# A nanobody on a bacterial helix-turn-helix domain

## The target surface

The target is a helix-turn-helix domain-containing protein from bacteria, a member of a family best known for binding DNA. The binder is a nanobody, a single antibody domain that reaches its target mainly through three loops, CDR1, CDR2 and CDR3.

Target sequence: MATPRFLTLTDVAEVLNVSLSQVKALVRSGDLLGVKLGGRGVWRVEDSELEAYIQRMYAQTRESIRQGATDLD

Starting nanobody sequence: QVQLVESGGGLVQAGGSLRLSCAASGRTSIVQFLGWFRQAQGKEREFVATILLKIGSPYYTNSVKGRFTISRDDATNTVYLQMNSLKPEDTAIYYCAAIRVVPRPGTPGLGLEFYWGQGTQVTVSS

In silico complex, binder last:
């Protein structure tokens, strides 16, 4: 529970229900902070960073929150 | 569509506890988070707690950390908010929320779609 977990990019894609290509784009752009392990470029994302990313997006849409609403008007 | 029904609100003295429940139904497979927001009279609706459904990771606003616990019963698609050590400033209408992560056209960033319950009143008296 308190122990950080590191997710593969495939795990992140499954958790967020988006494509692996979308996850790779987020990491490359810096929108999602990842770490690259070893010489083979194995990416991981800490579960706390995934949570932080969602909260940054939520802050962005906070002013538009309504029943059944999408993000900005 | 996703339907959310809250229950468990009420009147409680400061220092007391309440447990809110939210039953989710409909197309619940499209959402990645369930959680709770609250709105005090005259204020904007604010985030309280969410849980990431696939891995069970909770996240809380700072003012409730250590006092509130979000949990989920996978068998019944129900999320709970255990609220302990309640303070008068916790008085608000508490809304259950379901959050769907969606792509944004033309950018690598993601967007959010929200589904809301009707809310349940929590009143904390001193």

Residues are numbered sequentially along each chain as shown, not by an antibody scheme. The chemical problem is a mixed surface. The target's helices present greasy side chains such as Val15, Leu26, Ile54 and Met57, but acids (Asp47, Glu51) and bases (Arg62, Arg66) sit close by. A binder has to bury the first kind without stranding the second.

Every structure here is modelled, and every verdict on binding is read from a computed interface rather than from a measurement.

## Three loops without a settled pose

The starting nanobody is the first parent sequence, and the model finds no dependable placement for it on the target.

The first mutant is T107D + L110G + F114V, all in CDR3. When these changes are applied, contact with the target should weaken. Neither parent nor mutant has a trustworthy pose, so no contact can explain the drop. One inference is that losing bulk at 110 and 114 leaves CDR3 less greasy surface to offer. The parent sequence stays.

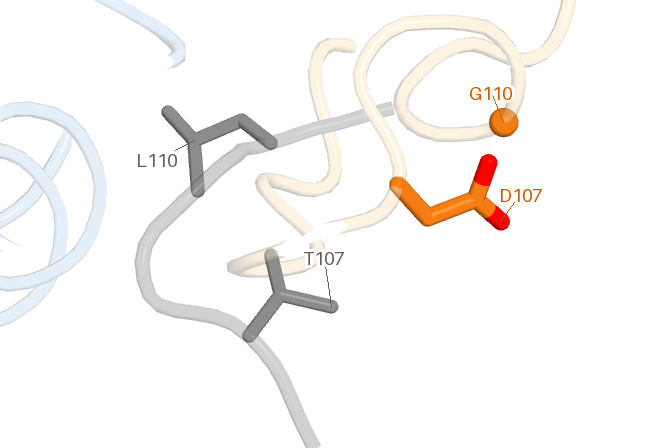
L110G and T107D in CDR3, old side chains gray and new ones orange, with the old binder laid onto the new pose and no target residue close enough to be drawn. Here and below, any dashes link polar atoms that lie close in one sampled model; the text follows the consensus of the predictions, so the two can differ.

Now, when it comes to F33H + Y59F + P108Y, one change in each loop, binding to the target is predicted to stay about where it was. There is still no reliable pose, so the contacts cannot say whether the three changes are each neutral or offset one another. The parent sequence is unchanged.

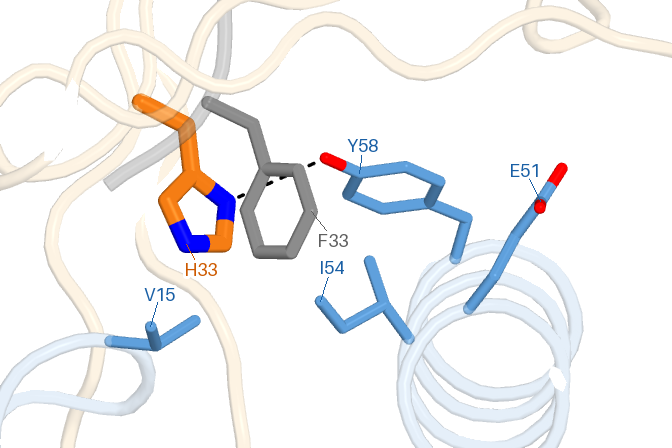
F33H in CDR1, with target residues Val15, Glu51, Ile54 and Tyr58.

The next mutant is Q32N + R104N + G109D + L112I, one change in CDR1 and three in CDR3. It would seem that this set leaves predicted affinity for the target lower. Again no contact is dependable enough to explain it, and four changes at once hide which one matters. None is carried forward.

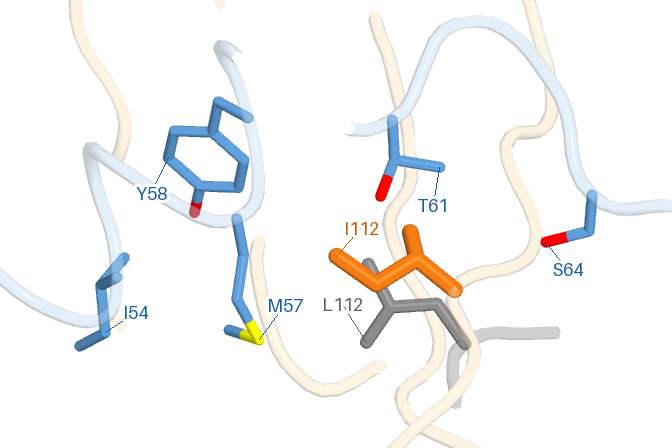
L112I in CDR3, with target residues Ile54, Met57, Tyr58, Thr61 and Ser64.

With F33L + P58I + G109L in place, predicted binding rises by a large margin, and the nanobody now has a usable pose. Leu33 in CDR1 packs against the target's Ile54, and Leu109 in CDR3 rests against Asp31. Ile58 in CDR2 makes no lasting contact. The greasy match between Leu33 and Ile54 plausibly helps, though the three changes are not separated. All three enter the new parent sequence.

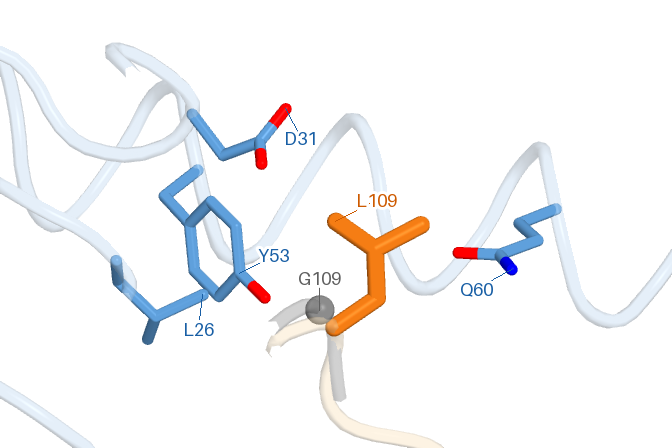
G109L in CDR3, with target residues Leu26, Asp31, Tyr53 and Gln60.

## CDR3 along the helices

The next mutant is R104S + L109Y + F114W. When these changes are applied, contact with the target should weaken. In the parent sequence Arg104 only grazes Gln60, Leu109 packs on Asp31, and Phe114 packs on Tyr58 and Thr61. In the mutant, the backbones of Ser104 and Tyr109 both hydrogen-bond to Gln22, while Trp114 keeps Tyr58 but loses Thr61. Leu110, itself unaltered, gives up Val18 and its backbone hydrogen bond to Tyr53, and gains Met57. The likely cost is this disturbance around Leu110, but no single change can be blamed. The parent sequence stays.

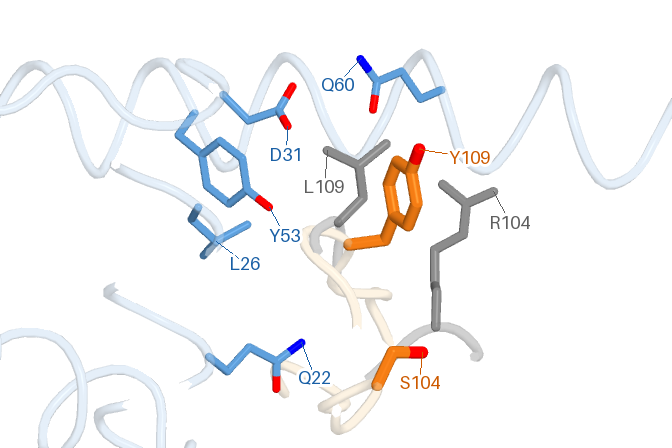
L109Y and R104S in CDR3, with target residues Gln22, Leu26, Asp31, Tyr53 and Gln60.

Now, when it comes to L33G + L52I + L110M, binding to the target is predicted to get much worse, and the dependable pose disappears. The parent sequence has Leu33 on Ile54, Leu52 on Val15, and Leu110 among Val18, Gln22, Leu26 and Tyr53, with a backbone hydrogen bond to Tyr53. Glycine at 33 has no side chain to cover Ile54, which may contribute, but the set does not isolate it. Nothing is kept.

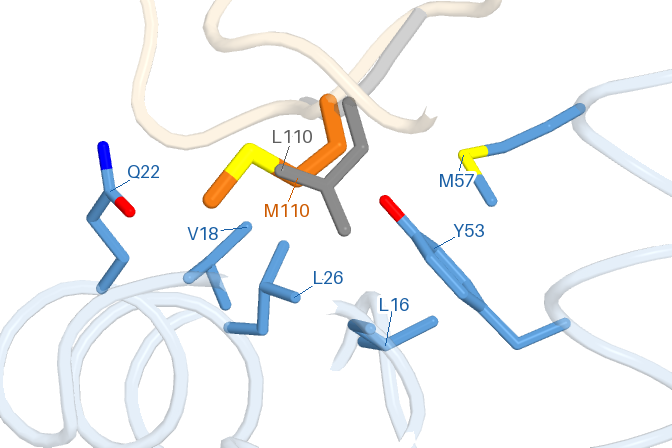
L110M in CDR3, with target residues Leu16, Val18, Gln22, Leu26, Tyr53 and Met57.

## The CDR2 edge and the CDR3 tip

The next mutant is S57R + P108S + L109S. It would seem that these changes leave predicted affinity about where it was. Ser57 hydrogen-bonds to the target's Arg5; Arg57 instead forms a salt bridge with Asp47 and packs on Thr3. Ser108 keeps the backbone hydrogen bond to Gln22 that Pro108 makes. Ser109 only brushes Gln22, Leu26 and Asp31, where Leu109 packs firmly on Asp31. The new charge pairing may be paying for that looser tip. The parent sequence stays.

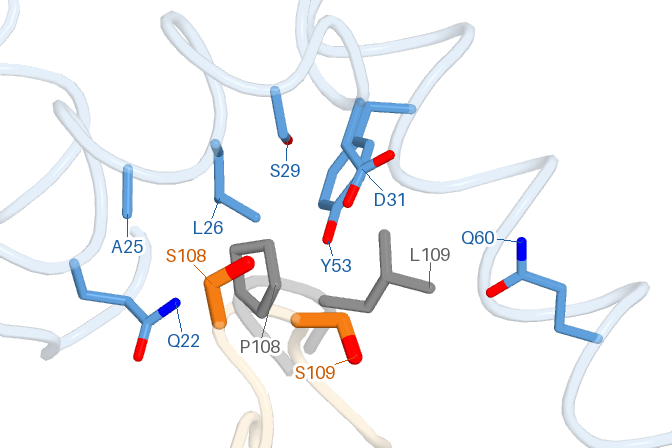
P108S and L109S in CDR3, with target residues Gln22, Ala25, Leu26, Ser29, Asp31, Tyr53 and Gln60.

With S57R + L112I + F114Y in place, predicted binding falls. Arg57 again pairs with Asp47, and Ile112 keeps the packing on Met57 and Tyr58 that Leu112 has. The visible difference is at 114: Phe114 packs on Tyr58 and Thr61, while Tyr114 lies loosely near those two and several residues beyond. That slacker fit is a plausible cause, though not an isolated one. The parent sequence is unchanged.

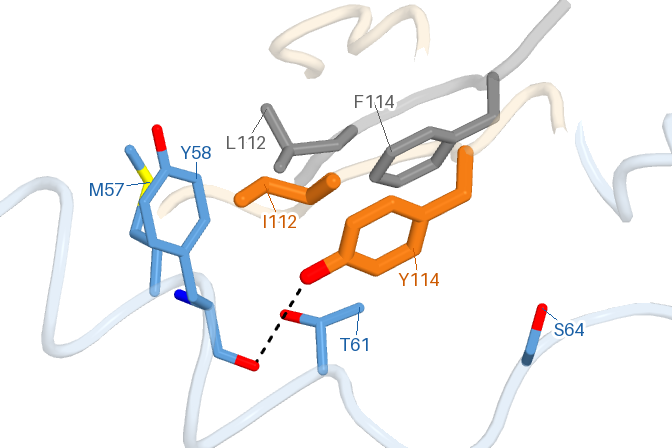
F114Y and L112I in CDR3, with target residues Met57, Tyr58, Thr61 and Ser64.

The next mutant is L33Y + T50M + L109I + L110I. When these changes are applied, contact with the target should weaken severely, with the pose lost. The parent sequence's Leu33 on Ile54, Thr50 hydrogen-bonded to Tyr58, Leu109 on Asp31 and Leu110 in its greasy pocket are all put at risk together. Ile110 is as greasy as leucine but differently shaped, so shape may matter there; the set cannot prove it. None of the four is kept.

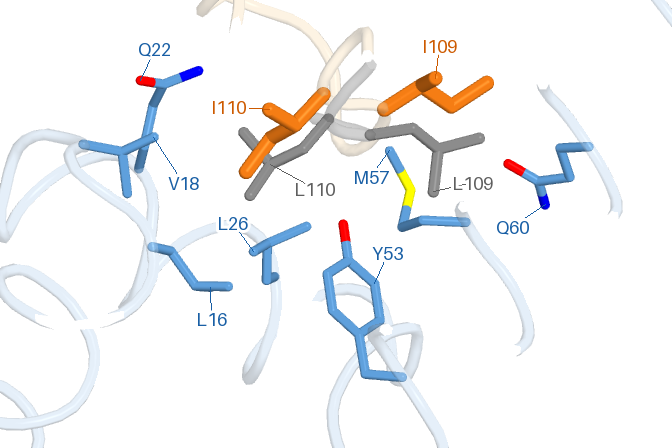
L110I and L109I in CDR3, with target residues Leu16, Val18, Gln22, Leu26, Tyr53, Met57 and Gln60.

## Position 59 and its neighbors

Now, when it comes to L33M + Y59K + I99L + P103M, binding to the target is predicted to get worse. Met33 still packs on Ile54, and Met103 gains packing on Gln22. Against that, Lys59 swaps Tyr59's contacts with Glu51 and Ile54 for Gln55, Leu99 loses Ile99's packing on Tyr58, and the Thr50 hydrogen bond to Tyr58 goes. Lost packing around Tyr58 and Ile54 probably outweighs the gain. The parent sequence stays.

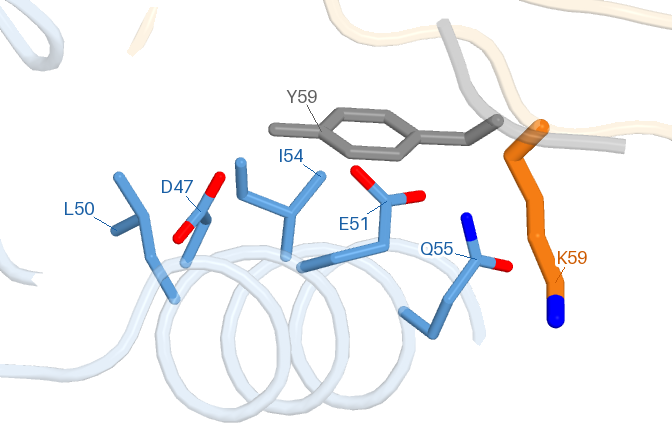
Y59K in CDR2, with target residues Asp47, Leu50, Glu51, Ile54 and Gln55.

Next comes a single change, Y59N. It would seem that it leaves predicted affinity about where it was. Tyr59 packs on Glu51 and Ile54, while Asn59 only skims Glu51 and Gln55. The neighbors shift: Leu52 picks up Leu50 and Ile54, and Ser57 hydrogen-bonds to Glu51, but Thr50 loses Tyr58 and Ile55 loses Val15. These gains and losses may roughly cancel. The change is not carried forward.

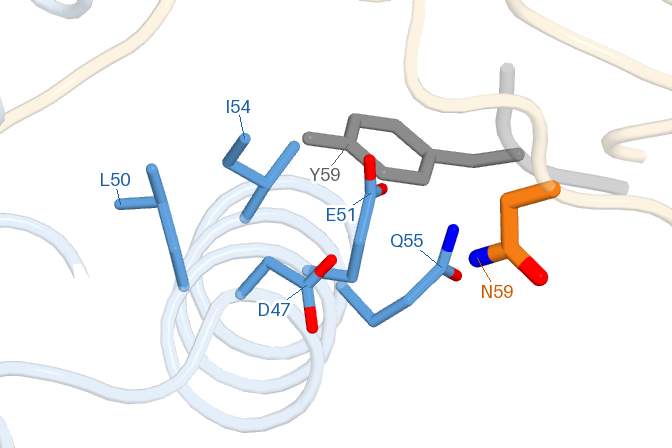
Y59N in CDR2, with target residues Asp47, Leu50, Glu51, Ile54 and Gln55.

## The CDR3 tip over Asp31

With I58P + R104I + L109G in place, predicted binding falls sharply and the pose is lost. In the parent sequence Ile58 has no lasting contact and Arg104 only grazes Gln60, so the clearest contact at stake is Leu109 on Asp31. That seems a small loss for so large a drop, and the contacts do not explain it fully. The parent sequence stays.

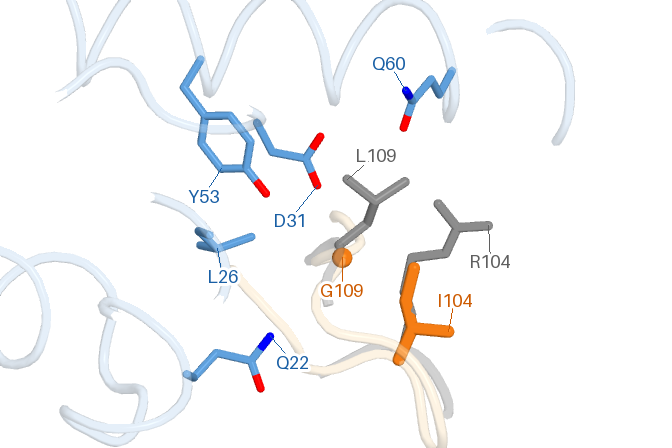
L109G and R104I in CDR3, with target residues Gln22, Leu26, Asp31, Tyr53 and Gln60.

The next mutant is R104T + L109T + L110P. When these changes are applied, contact with the target should weaken severely, again without a dependable pose. Leu110 has the most to lose, with its packing on Val18, Gln22, Leu26 and Tyr53 and its backbone hydrogen bond to Tyr53. Proline has no backbone N-H and a rigid ring, so it is a poor stand-in for leucine, though the other two changes may share the cost. The parent sequence is unchanged.

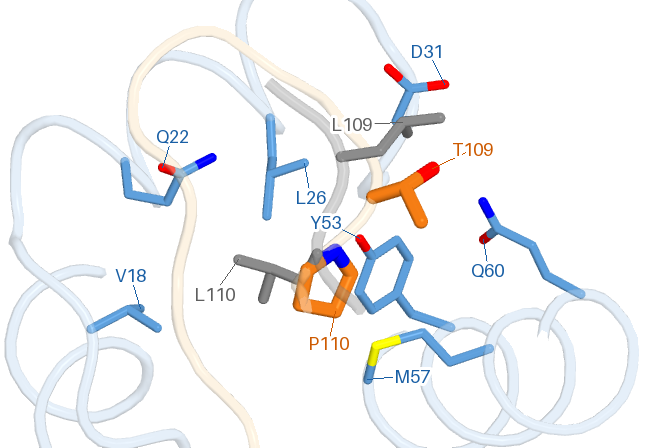
L110P and L109T in CDR3, with the variant laid onto the earlier design's pose and target residues Val18, Gln22, Leu26, Asp31, Tyr53, Met57 and Gln60.

## CDR2 beside the acidic residues

Now, when it comes to I58P + Y59L, binding to the target is predicted to get better. Pro58, the residue the starting nanobody has here, makes only light contact with Glu51. Leu59 packs on Glu51 and Ile54 just as Tyr59 does, and neighboring Leu52 gains packing on Ile54. Extra greasy cover over Ile54 is a reasonable explanation, shared between the two changes. Both enter the parent sequence.

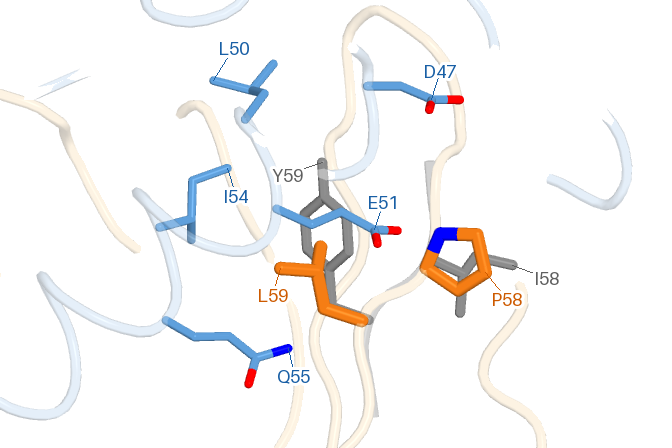
Y59L and I58P in CDR2, with target residues Asp47, Leu50, Glu51, Ile54 and Gln55.

Next is S57K alone. It would seem that this change leaves predicted affinity for the target higher. In the current parent sequence Ser57 barely reaches Glu51; Lys57 forms salt bridges with both Asp47 and Glu51. Val101 loses its packing on Leu16, evidently a tolerable price. Positive charge facing two acids is the likely reason, and here the gain belongs to one change. Lys57 joins the parent sequence.

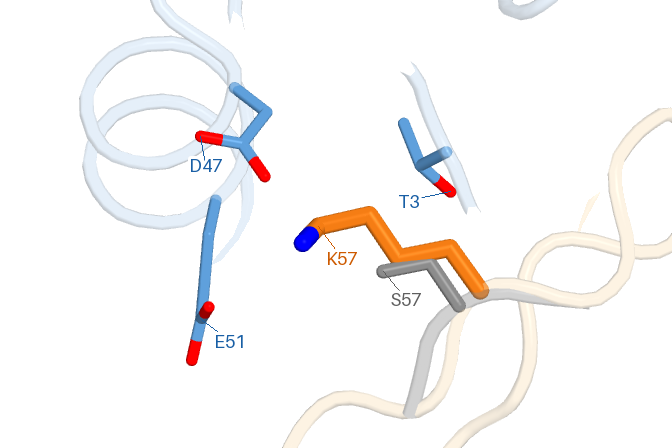
S57K in CDR2, with target residues Thr3, Asp47 and Glu51.

## CDR1 and CDR3 together

With T28I + P103L + L109G + F114W in place, predicted binding rises. Leu103 packs on Gln22, which Pro103 only brushes. Trp114 covers Tyr58, Thr61 and Ile65, where Phe114 packs on Thr61 alone. Gly109 gives up leucine's packing on Asp31 but makes a backbone hydrogen bond to it. Ile28 has no lasting contact, like Thr28, and Tyr60 loses a backbone hydrogen bond to Gln55. The broader aromatic surface of tryptophan probably contributes, but the four changes are not separated. All four are carried forward.

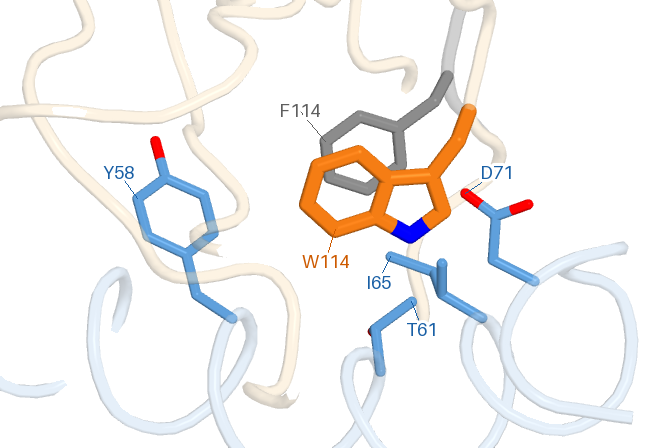
F114W in CDR3, with target residues Tyr58, Thr61, Ile65 and Asp71.

This last mutant is the best overall, with predicted binding far above the start. It differs from the starting nanobody by T28I + F33L + S57K + Y59L + P103L + F114W; positions 58 and 109 are back to their original proline and glycine.

Final nanobody sequence: QVQLVESGGGLVQAGGSLRLSCAASGRISIVQLLGWFRQAQGKEREFVATILLKIGKPLYTNSVKGRFTISRDDATNTVYLQMNSLKPEDTAIYYCAAIRVVLRPGTPGLGLEWYWGQGTQVTVSS

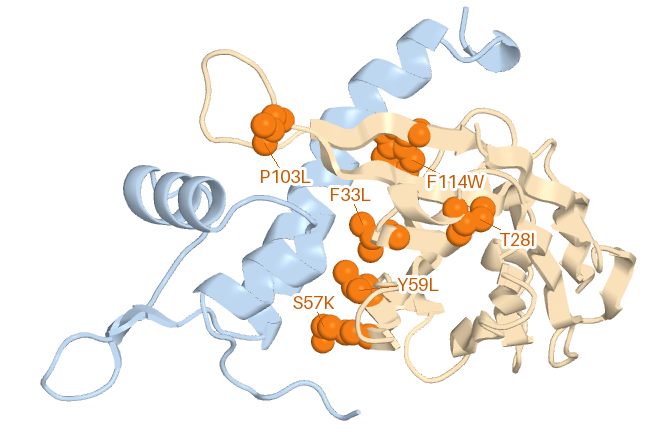
The whole final complex, target pale blue and binder pale orange, with the side chains that differ from the start as orange spheres.

## What this target wants from a binder

The predictions favor a greasy core with charge at its edges. Leu110 looks central: it packs on the target's Val18, Gln22 and Leu26, and its backbone bonds to Tyr53. Glycine, methionine, isoleucine and proline there all accompany weaker predictions, though always alongside other changes.

Around Ile54, the predictions favor leucine at 33, 52 and 59. Position 59 is forgiving, since asparagine alone changes little. Over Tyr58 and Thr61, Leu112 and a large aromatic at 114 fit the contacts; tryptophan at 114 appears in one weaker and one stronger mutant, so its value depends on its surroundings. Ile99, Phe37 and Phe47 add cover on Tyr58.

Charge should match. Lysine at 57 facing Asp47 is the best-supported single lesson; arginine makes the same pairing, but only in mixed sets that do not improve. On the framework, Glu44 pairs with Arg62 and Arg66.

Position 109 stays unsettled: leucine and glycine each appear in both stronger and weaker mutants. What to avoid, on these predictions, is disturbing Leu110, stripping the side chain from 33, or trading away packing on Tyr58 for scattered new contacts.